# Nanobody variants against a probable phage tail fiber assembly protein

The target is the probable tail fiber assembly protein of Acyrthosiphon pisum secondary endosymbiont phage 1.

Target sequence: MDCNRMVIMNSVNEETYYFGQRKLAWFAGSMKKDYIEAGSWDDKAKAVPYSVYREFALNPAPIGKTLGISEKGDPIWVDIPPKTKHQLITEAEDKKSGLMQGAREVISPLQDAIDLEMATQEETQKLTAWKRYRVLLNRLDTSNAPDIDWPKKPE

Starting nanobody, numbered sequentially along the chain: QLQLVESGGGLVQAGGSMRLSCAASGTISNYLIGWHRQAPGKQRELVAKIFRERMFYDDSVKGRFTISRDNTKNTVYLQMNSLKVEDTAVYYCAATPFMRLAGLYWGQGTQVTVSS

A model of the two together, with the target as the first chain:
């Protein structure tokens, strides 16, 4: 037997699960030492019956719901909160950045073909459309999220 | 975000064997990975879980099922032996960061059907 390796077989039915009230997270009691060693244990964590862990950790949230905490410290399903203006702006900025990168990836080889006088008529037309798209994207003001007029991606 | 894809399910006769695979889109060494199953009309239940060298099994499968992982392939396996009709279910792979069991990621599931 390799003394550097230990295999532990345990029943999942003997596991104590914890609900971490500070972080809305779940902990397995058998791993408490590992959590403490890593600095991640929630000292307000509350032991819960397996049926509670099964309902809230092992099943997907119902449509439109997310995990919350009750006044008594128990897990509950709550409505997904409306996004703040800041969150909406951040999401729009992320979308703009992704679309700008996608446009660059399409434009770059088409521009190379033009530069080398190797472009087909189709490639020239495609380059013009994608450059127009990128110009419109770059000019977008995301501060009015979610009311943003996203330019249509060229075909 | 970590994506999980299960494979290996199908039809098998009682007493037979089958191996399920759960391929992850990224490094899984710091995740608690589990196999869950959901039979028709029943709630999803944890069958087995693994973190590093620690394995845990539901009593109904202990001695028949073996969970394992290959960190170089970012894949977790469930070897199922001595299959019974009551093992018939959709099997789901799930992963959550070990440091806290939050942000649980699920695969799409793979059907296992055990015929008598």

All structures and binding outcomes here are computed predictions, not measurements.

## Round 1: R100→Y

The CDR3 substitution R100→Y gives a likely predicted loss, so the start remains the running best. A flexible cation becomes a neutral aromatic ring, but neither design has a reliable placement on the target, so contacts cannot explain the result.

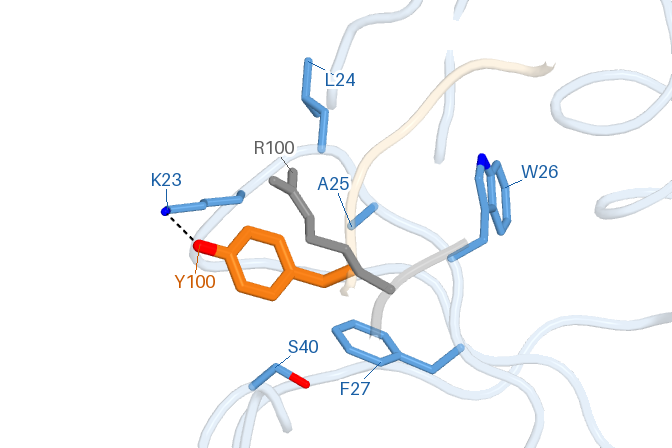
R100→Y with target residues K23 to F27 and S40, showing the old side chain in gray, the new one in orange and the target's residues in blue. Dashes in these pictures mark polar contacts in a single prediction; the text goes by what most predictions agree on, which may be fewer bonds.

## Round 2: K49→N and F56→L

Pairing K49→N with F56→L in CDR2 leaves predicted binding about the same, and neither is kept. One removes a positive charge and the other an aromatic ring. The binding mode is uncertain before and after, so this says little about either position.

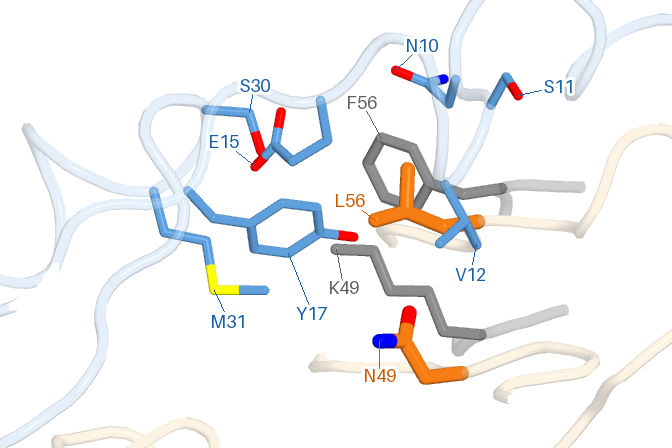
K49→N and F56→L with target residues including N10, E15, S30 and M31.

## Round 3: E53→D

E53→D in CDR2 makes no appreciable difference to expected binding, and the start stays in place. Aspartate keeps the negative charge on a shorter side chain, and the nanobody still has no dependable docking position.

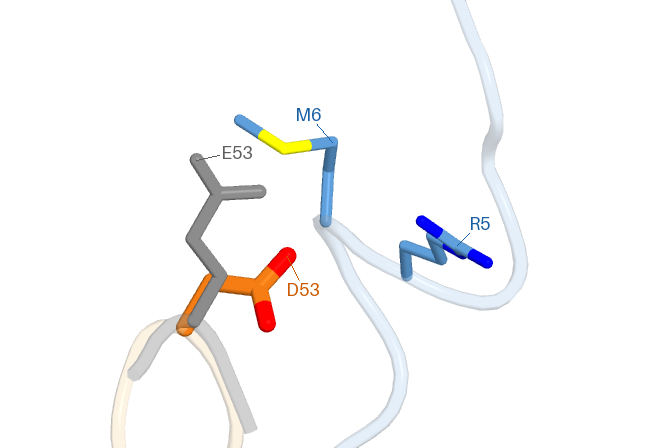
E53→D with target residues R5 and M6.

## Round 4: R54→V

With R54→V in CDR2, the nanobody is expected to be a weaker binder, so arginine stays. Valine cannot form arginine's salt bridges or side-chain hydrogen bonds. That may be the cost, though both complexes are too uncertain to identify a lost contact.

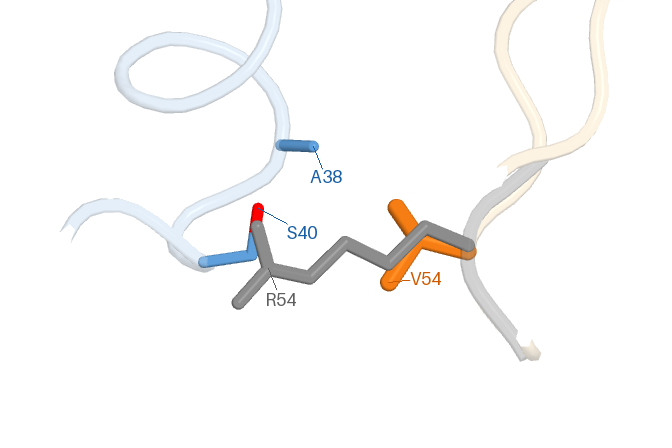
R54→V with target residues A38 and S40, the old binder laid onto the new pose.

## Round 5: T96→Q and L104→F

Together, T96→Q and L104→F in CDR3 bring a large predicted gain, and this variant becomes the running best.

Where the start had no trustworthy contacts, there is now a defined interface. Binder Q96 hydrogen-bonds to the backbone of target W26, in a strand, while binder F104 rests against the target's helical A57 and L58. Glutamine plausibly reaches a backbone group that threonine is too short to meet, and phenylalanine offers a broad face to a nonpolar patch. Because they arrive together, neither can be credited alone.

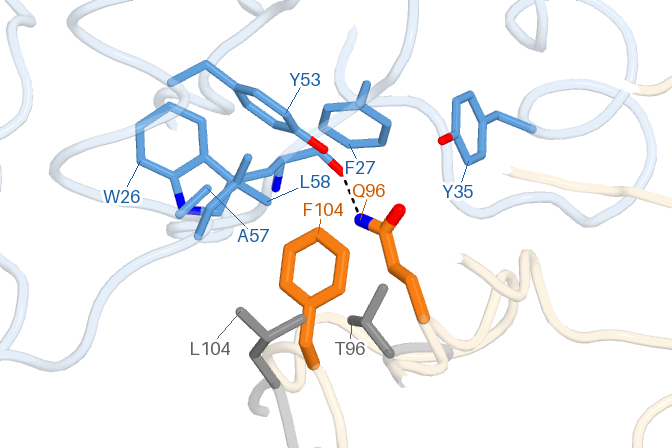
T96→Q and L104→F with target residues including W26, Y35, A57 and L58.

## Round 6: D58→S

D58→S in CDR2 produces a large predicted loss and is dropped. Binder D58 sits against target V12 and hydrogen-bonds to target N13, whereas the serine variant can no longer be placed reliably. Serine is shorter and uncharged, so it probably fails to replace an interaction that helps anchor CDR2.

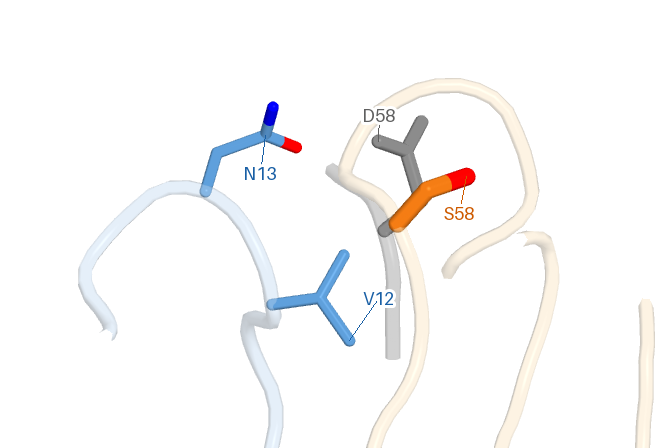
D58→S with target residues V12 and N13.

## Round 7: F51→Y

F51→Y in CDR2 is predicted to be about neutral, and the running best keeps phenylalanine. Either ring lies against target M31 and D34, suggesting that the hydroxyl adds little. Nearby, binder R54 gains contact with target M31, and binder F98 trades target M31 and D34 for A38, with no evident net benefit.

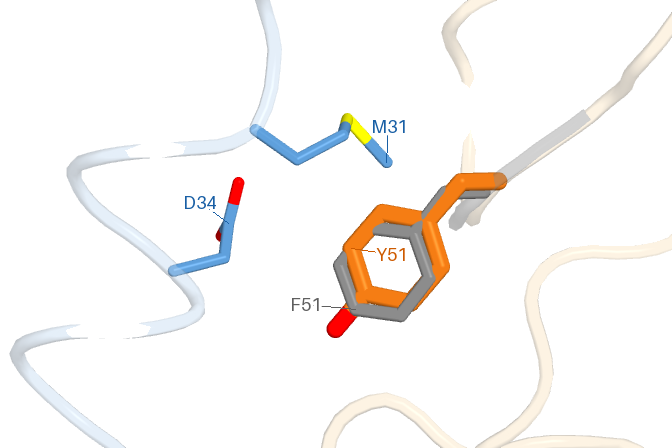
F51→Y with target residues M31 and D34.

## Round 8: L101→P

The variant carrying L101→P in CDR3 is expected to be a much stronger binder and takes over as the running best.

Leucine contacts only target A25. Proline nestles among target A25, F27, Y35 and S40, and its backbone hydrogen-bonds to that of target W26. Binder Q96 also gains packing and a hydrogen bond with target Y35, although binder M99 loses its packing with target A38. Proline restricts backbone motion and often sits well against aromatic rings, so it may both shape the loop and fit this patch.

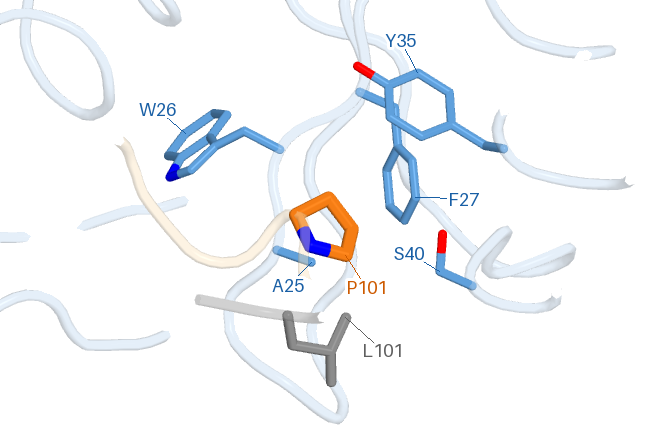
L101→P with target residues A25, W26, F27, Y35 and S40, the old binder laid onto the new pose.

## Round 9: M55→T

Predicted binding is essentially unchanged by M55→T in CDR2, which is not carried forward. Methionine only grazes target N10, and threonine brushes target M9 and N10, while binder F56 picks up contact with M9. The side chain at 55 appears to contribute little.

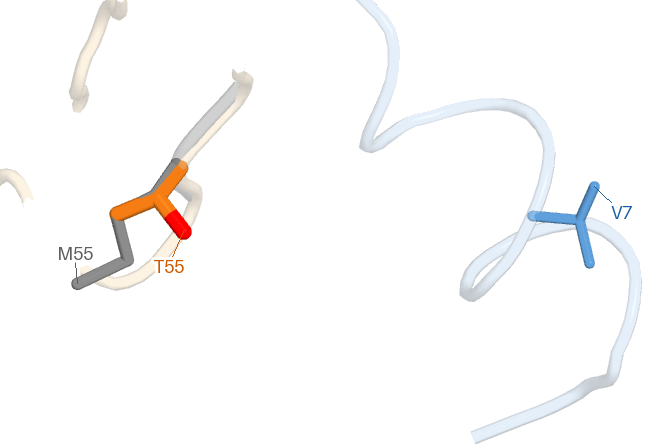
M55→T with target residue V7.

## Round 10: M99→S

M99→S in CDR3 yields a slight predicted gain and joins the running best. Both side chains merely skim target A38 and S40, so local contacts do not explain it. A small polar residue may suit this fringe position better than a long hydrophobic one. Elsewhere, binder framework residue R44 gains a hydrogen bond to the backbone of target L58, which could also contribute.

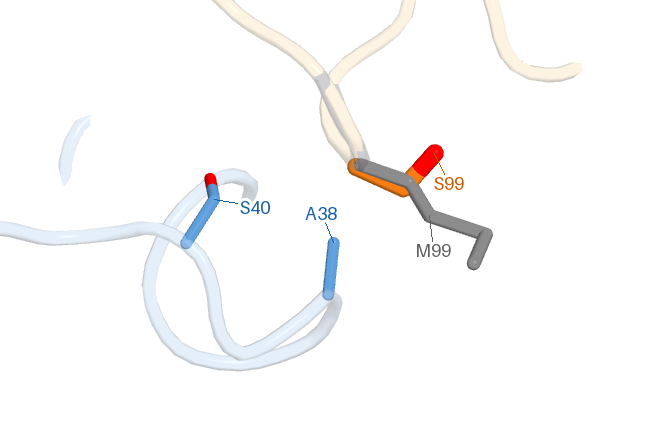
M99→S with target residues A38 and S40.

## Round 11: F56→H and S99→H

Combining F56→H in CDR2 with S99→H in CDR3 gives neither a predicted gain nor a loss, and the running best stands.

Binder H56 retains phenylalanine's contacts with target N10 and S30 but not M31, while binder H99 stays as marginal as serine. Other contacts shift both ways: for example, binder K49 gains a hydrogen bond to target S30 as binder R54 loses one. These exchanges may roughly cancel.

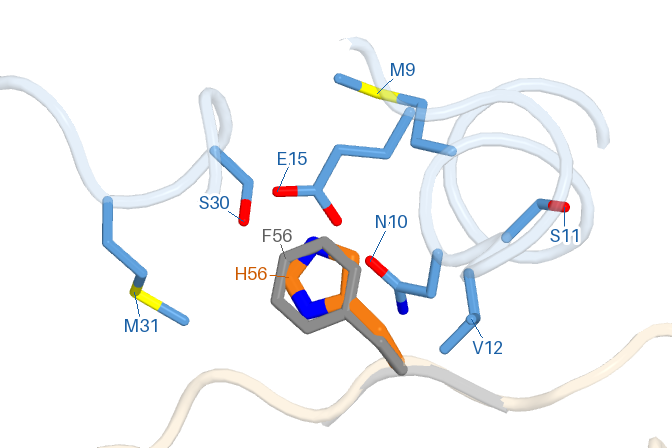
F56→H with target residues including N10, S30 and M31.

## Round 12: M55→T

On the running best that now contains S99, M55→T again leaves expected binding about level and is set aside. The backbone hydrogen bond from binder M55 to target N10 gives way to a glancing contact, and binder K62 loses its hold on target M9 and S11. New contacts, from binder F56 to target M9 and binder F104 to target A57, may compensate.

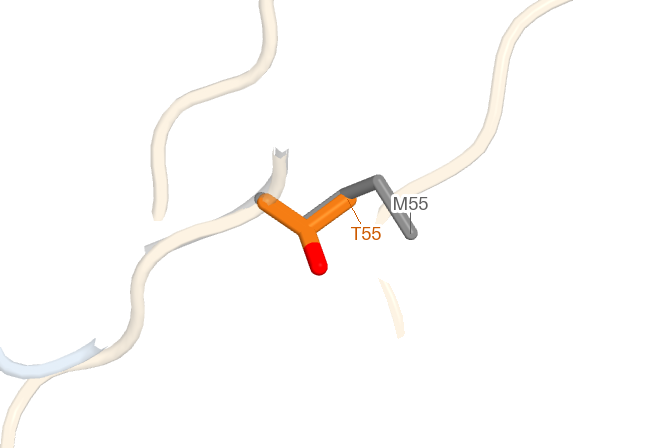
M55→T, with no target residue close enough to be drawn.

## Round 13: Y57→T and P101→I

Y57→T in CDR2 plus P101→I in CDR3 is expected to make a weaker binder, so both are discarded.

Binder T57 keeps the backbone hydrogen bonds to target N10 and V12 but gives up tyrosine's contact with M9. Binder I101 touches the same residues as proline, yet lacks the backbone bond to target W26. Binder R44 and K62 also lose hydrogen bonds, despite added contacts at binder Q43 and M55. Either substitution, or both, could be responsible.

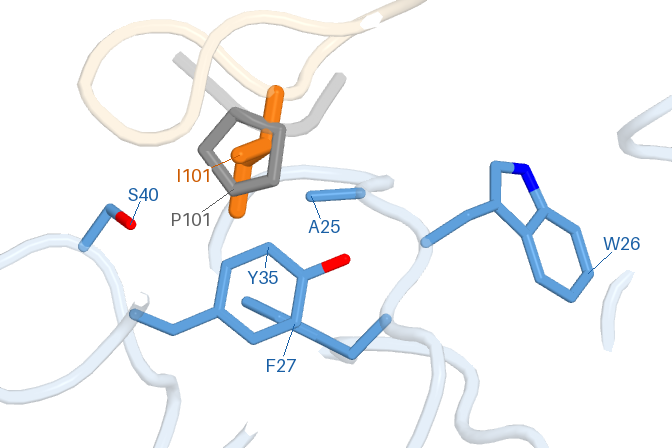
P101→I with target residues A25, W26, F27, Y35 and S40.

## Round 14: F56→H and Y57→K

With F56→H and Y57→K in CDR2, predicted binding holds roughly steady, and neither is adopted.

Binder H56 loses contact with target M31 but hydrogen-bonds to target S30. Binder K57 preserves the backbone bonds to target N10 and V12 and still lies along target M9, presumably using its long aliphatic stem in place of the ring. Binder D58 loses its hydrogen bond to target N13 while CDR2 gains contacts with target R5, V7 and I8, so that bond alone may not explain the importance of D58.

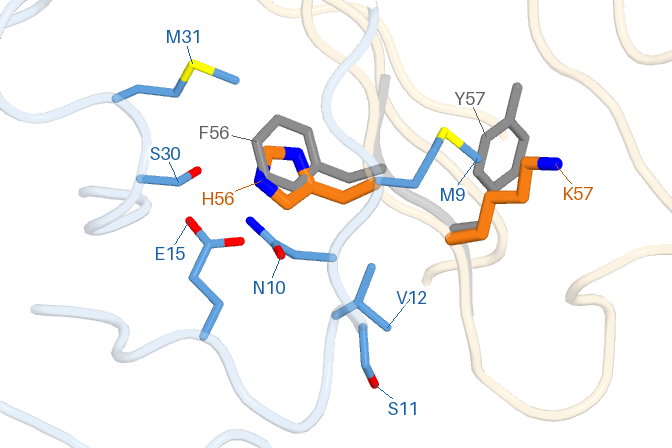
F56→H and Y57→K with target residues including M9, N10, V12, S30 and M31.

## Round 15: Y57→H and P101→Y

Y57→H in CDR2 with P101→Y in CDR3 results in a predicted loss, leaving the running best unchanged.

Binder H57 keeps tyrosine's contacts. Binder Y101 retains the backbone bond to target W26 and adds hydrogen bonds to target K23, A25 and G39, but loses proline's contacts with target F27 and Y35. Binder Q96 also loses its packing against target Y35. The extra hydrogen bonds may not repay a poorer fit to that aromatic patch, although the pair does not isolate position 101.

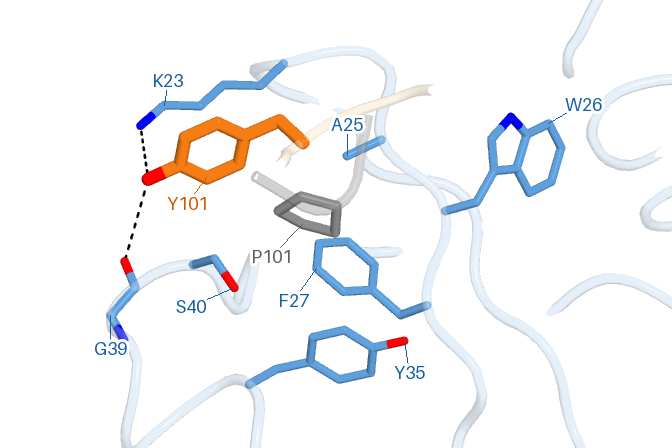
P101→Y with target residues including K23, W26, F27, Y35 and G39.

## The overall best design

The best design carries T96→Q, M99→S, L101→P and L104→F, all in CDR3. Its interface is confidently modelled, and it is expected to be a much stronger binder than the start.

Final sequence: QLQLVESGGGLVQAGGSMRLSCAASGTISNYLIGWHRQAPGKQRELVAKIFRERMFYDDSVKGRFTISRDNTKNTVYLQMNSLKVEDTAVYYCAAQPFSRPAGFYWGQGTQVTVSS

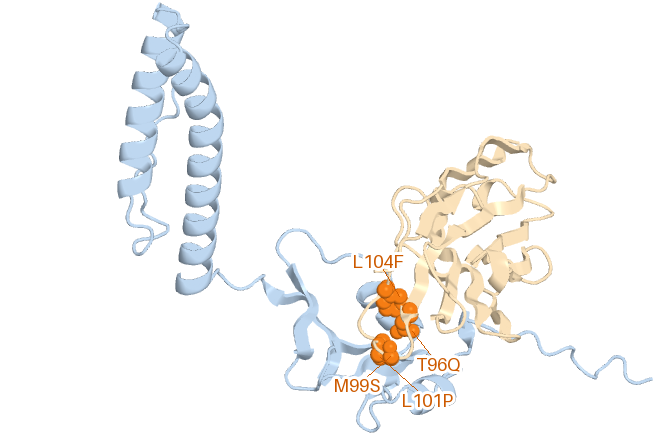
The whole final complex, with the target in pale blue, the binder in pale orange and the side chains that differ from the start as orange spheres.

## What this target wants from a binder

The predictions favor a CDR3 that hydrogen-bonds to the backbone of target W26 while covering target F27 and Y35. Of the residues tried at binder position 101, only proline does both. Glutamine at 96 and phenylalanine at 104 are favored as a pair, supplying polar reach and an aromatic face. In the final model, binder F104 lies against target W26, while binder H36 and W106 cover target L58.

In CDR2, the predictions favor aspartate at 58 and arginine at 54, which ends up in a salt bridge with target D34. Binder K49 forms another with target E15, though its value is not tested alone. Position 57 pairs with the target backbone and contacts target M9, which tyrosine, lysine and histidine all manage.

There is more latitude elsewhere in the binder: phenylalanine or tyrosine at 51, methionine or threonine at 55, and apparently histidine at 56. Serine has a slight predicted edge over methionine at 99. The changes to avoid are D58→S, R54→V and a return to leucine at 101. Isoleucine and tyrosine at 101 also look unfavorable, though each is seen only alongside a substitution at 57.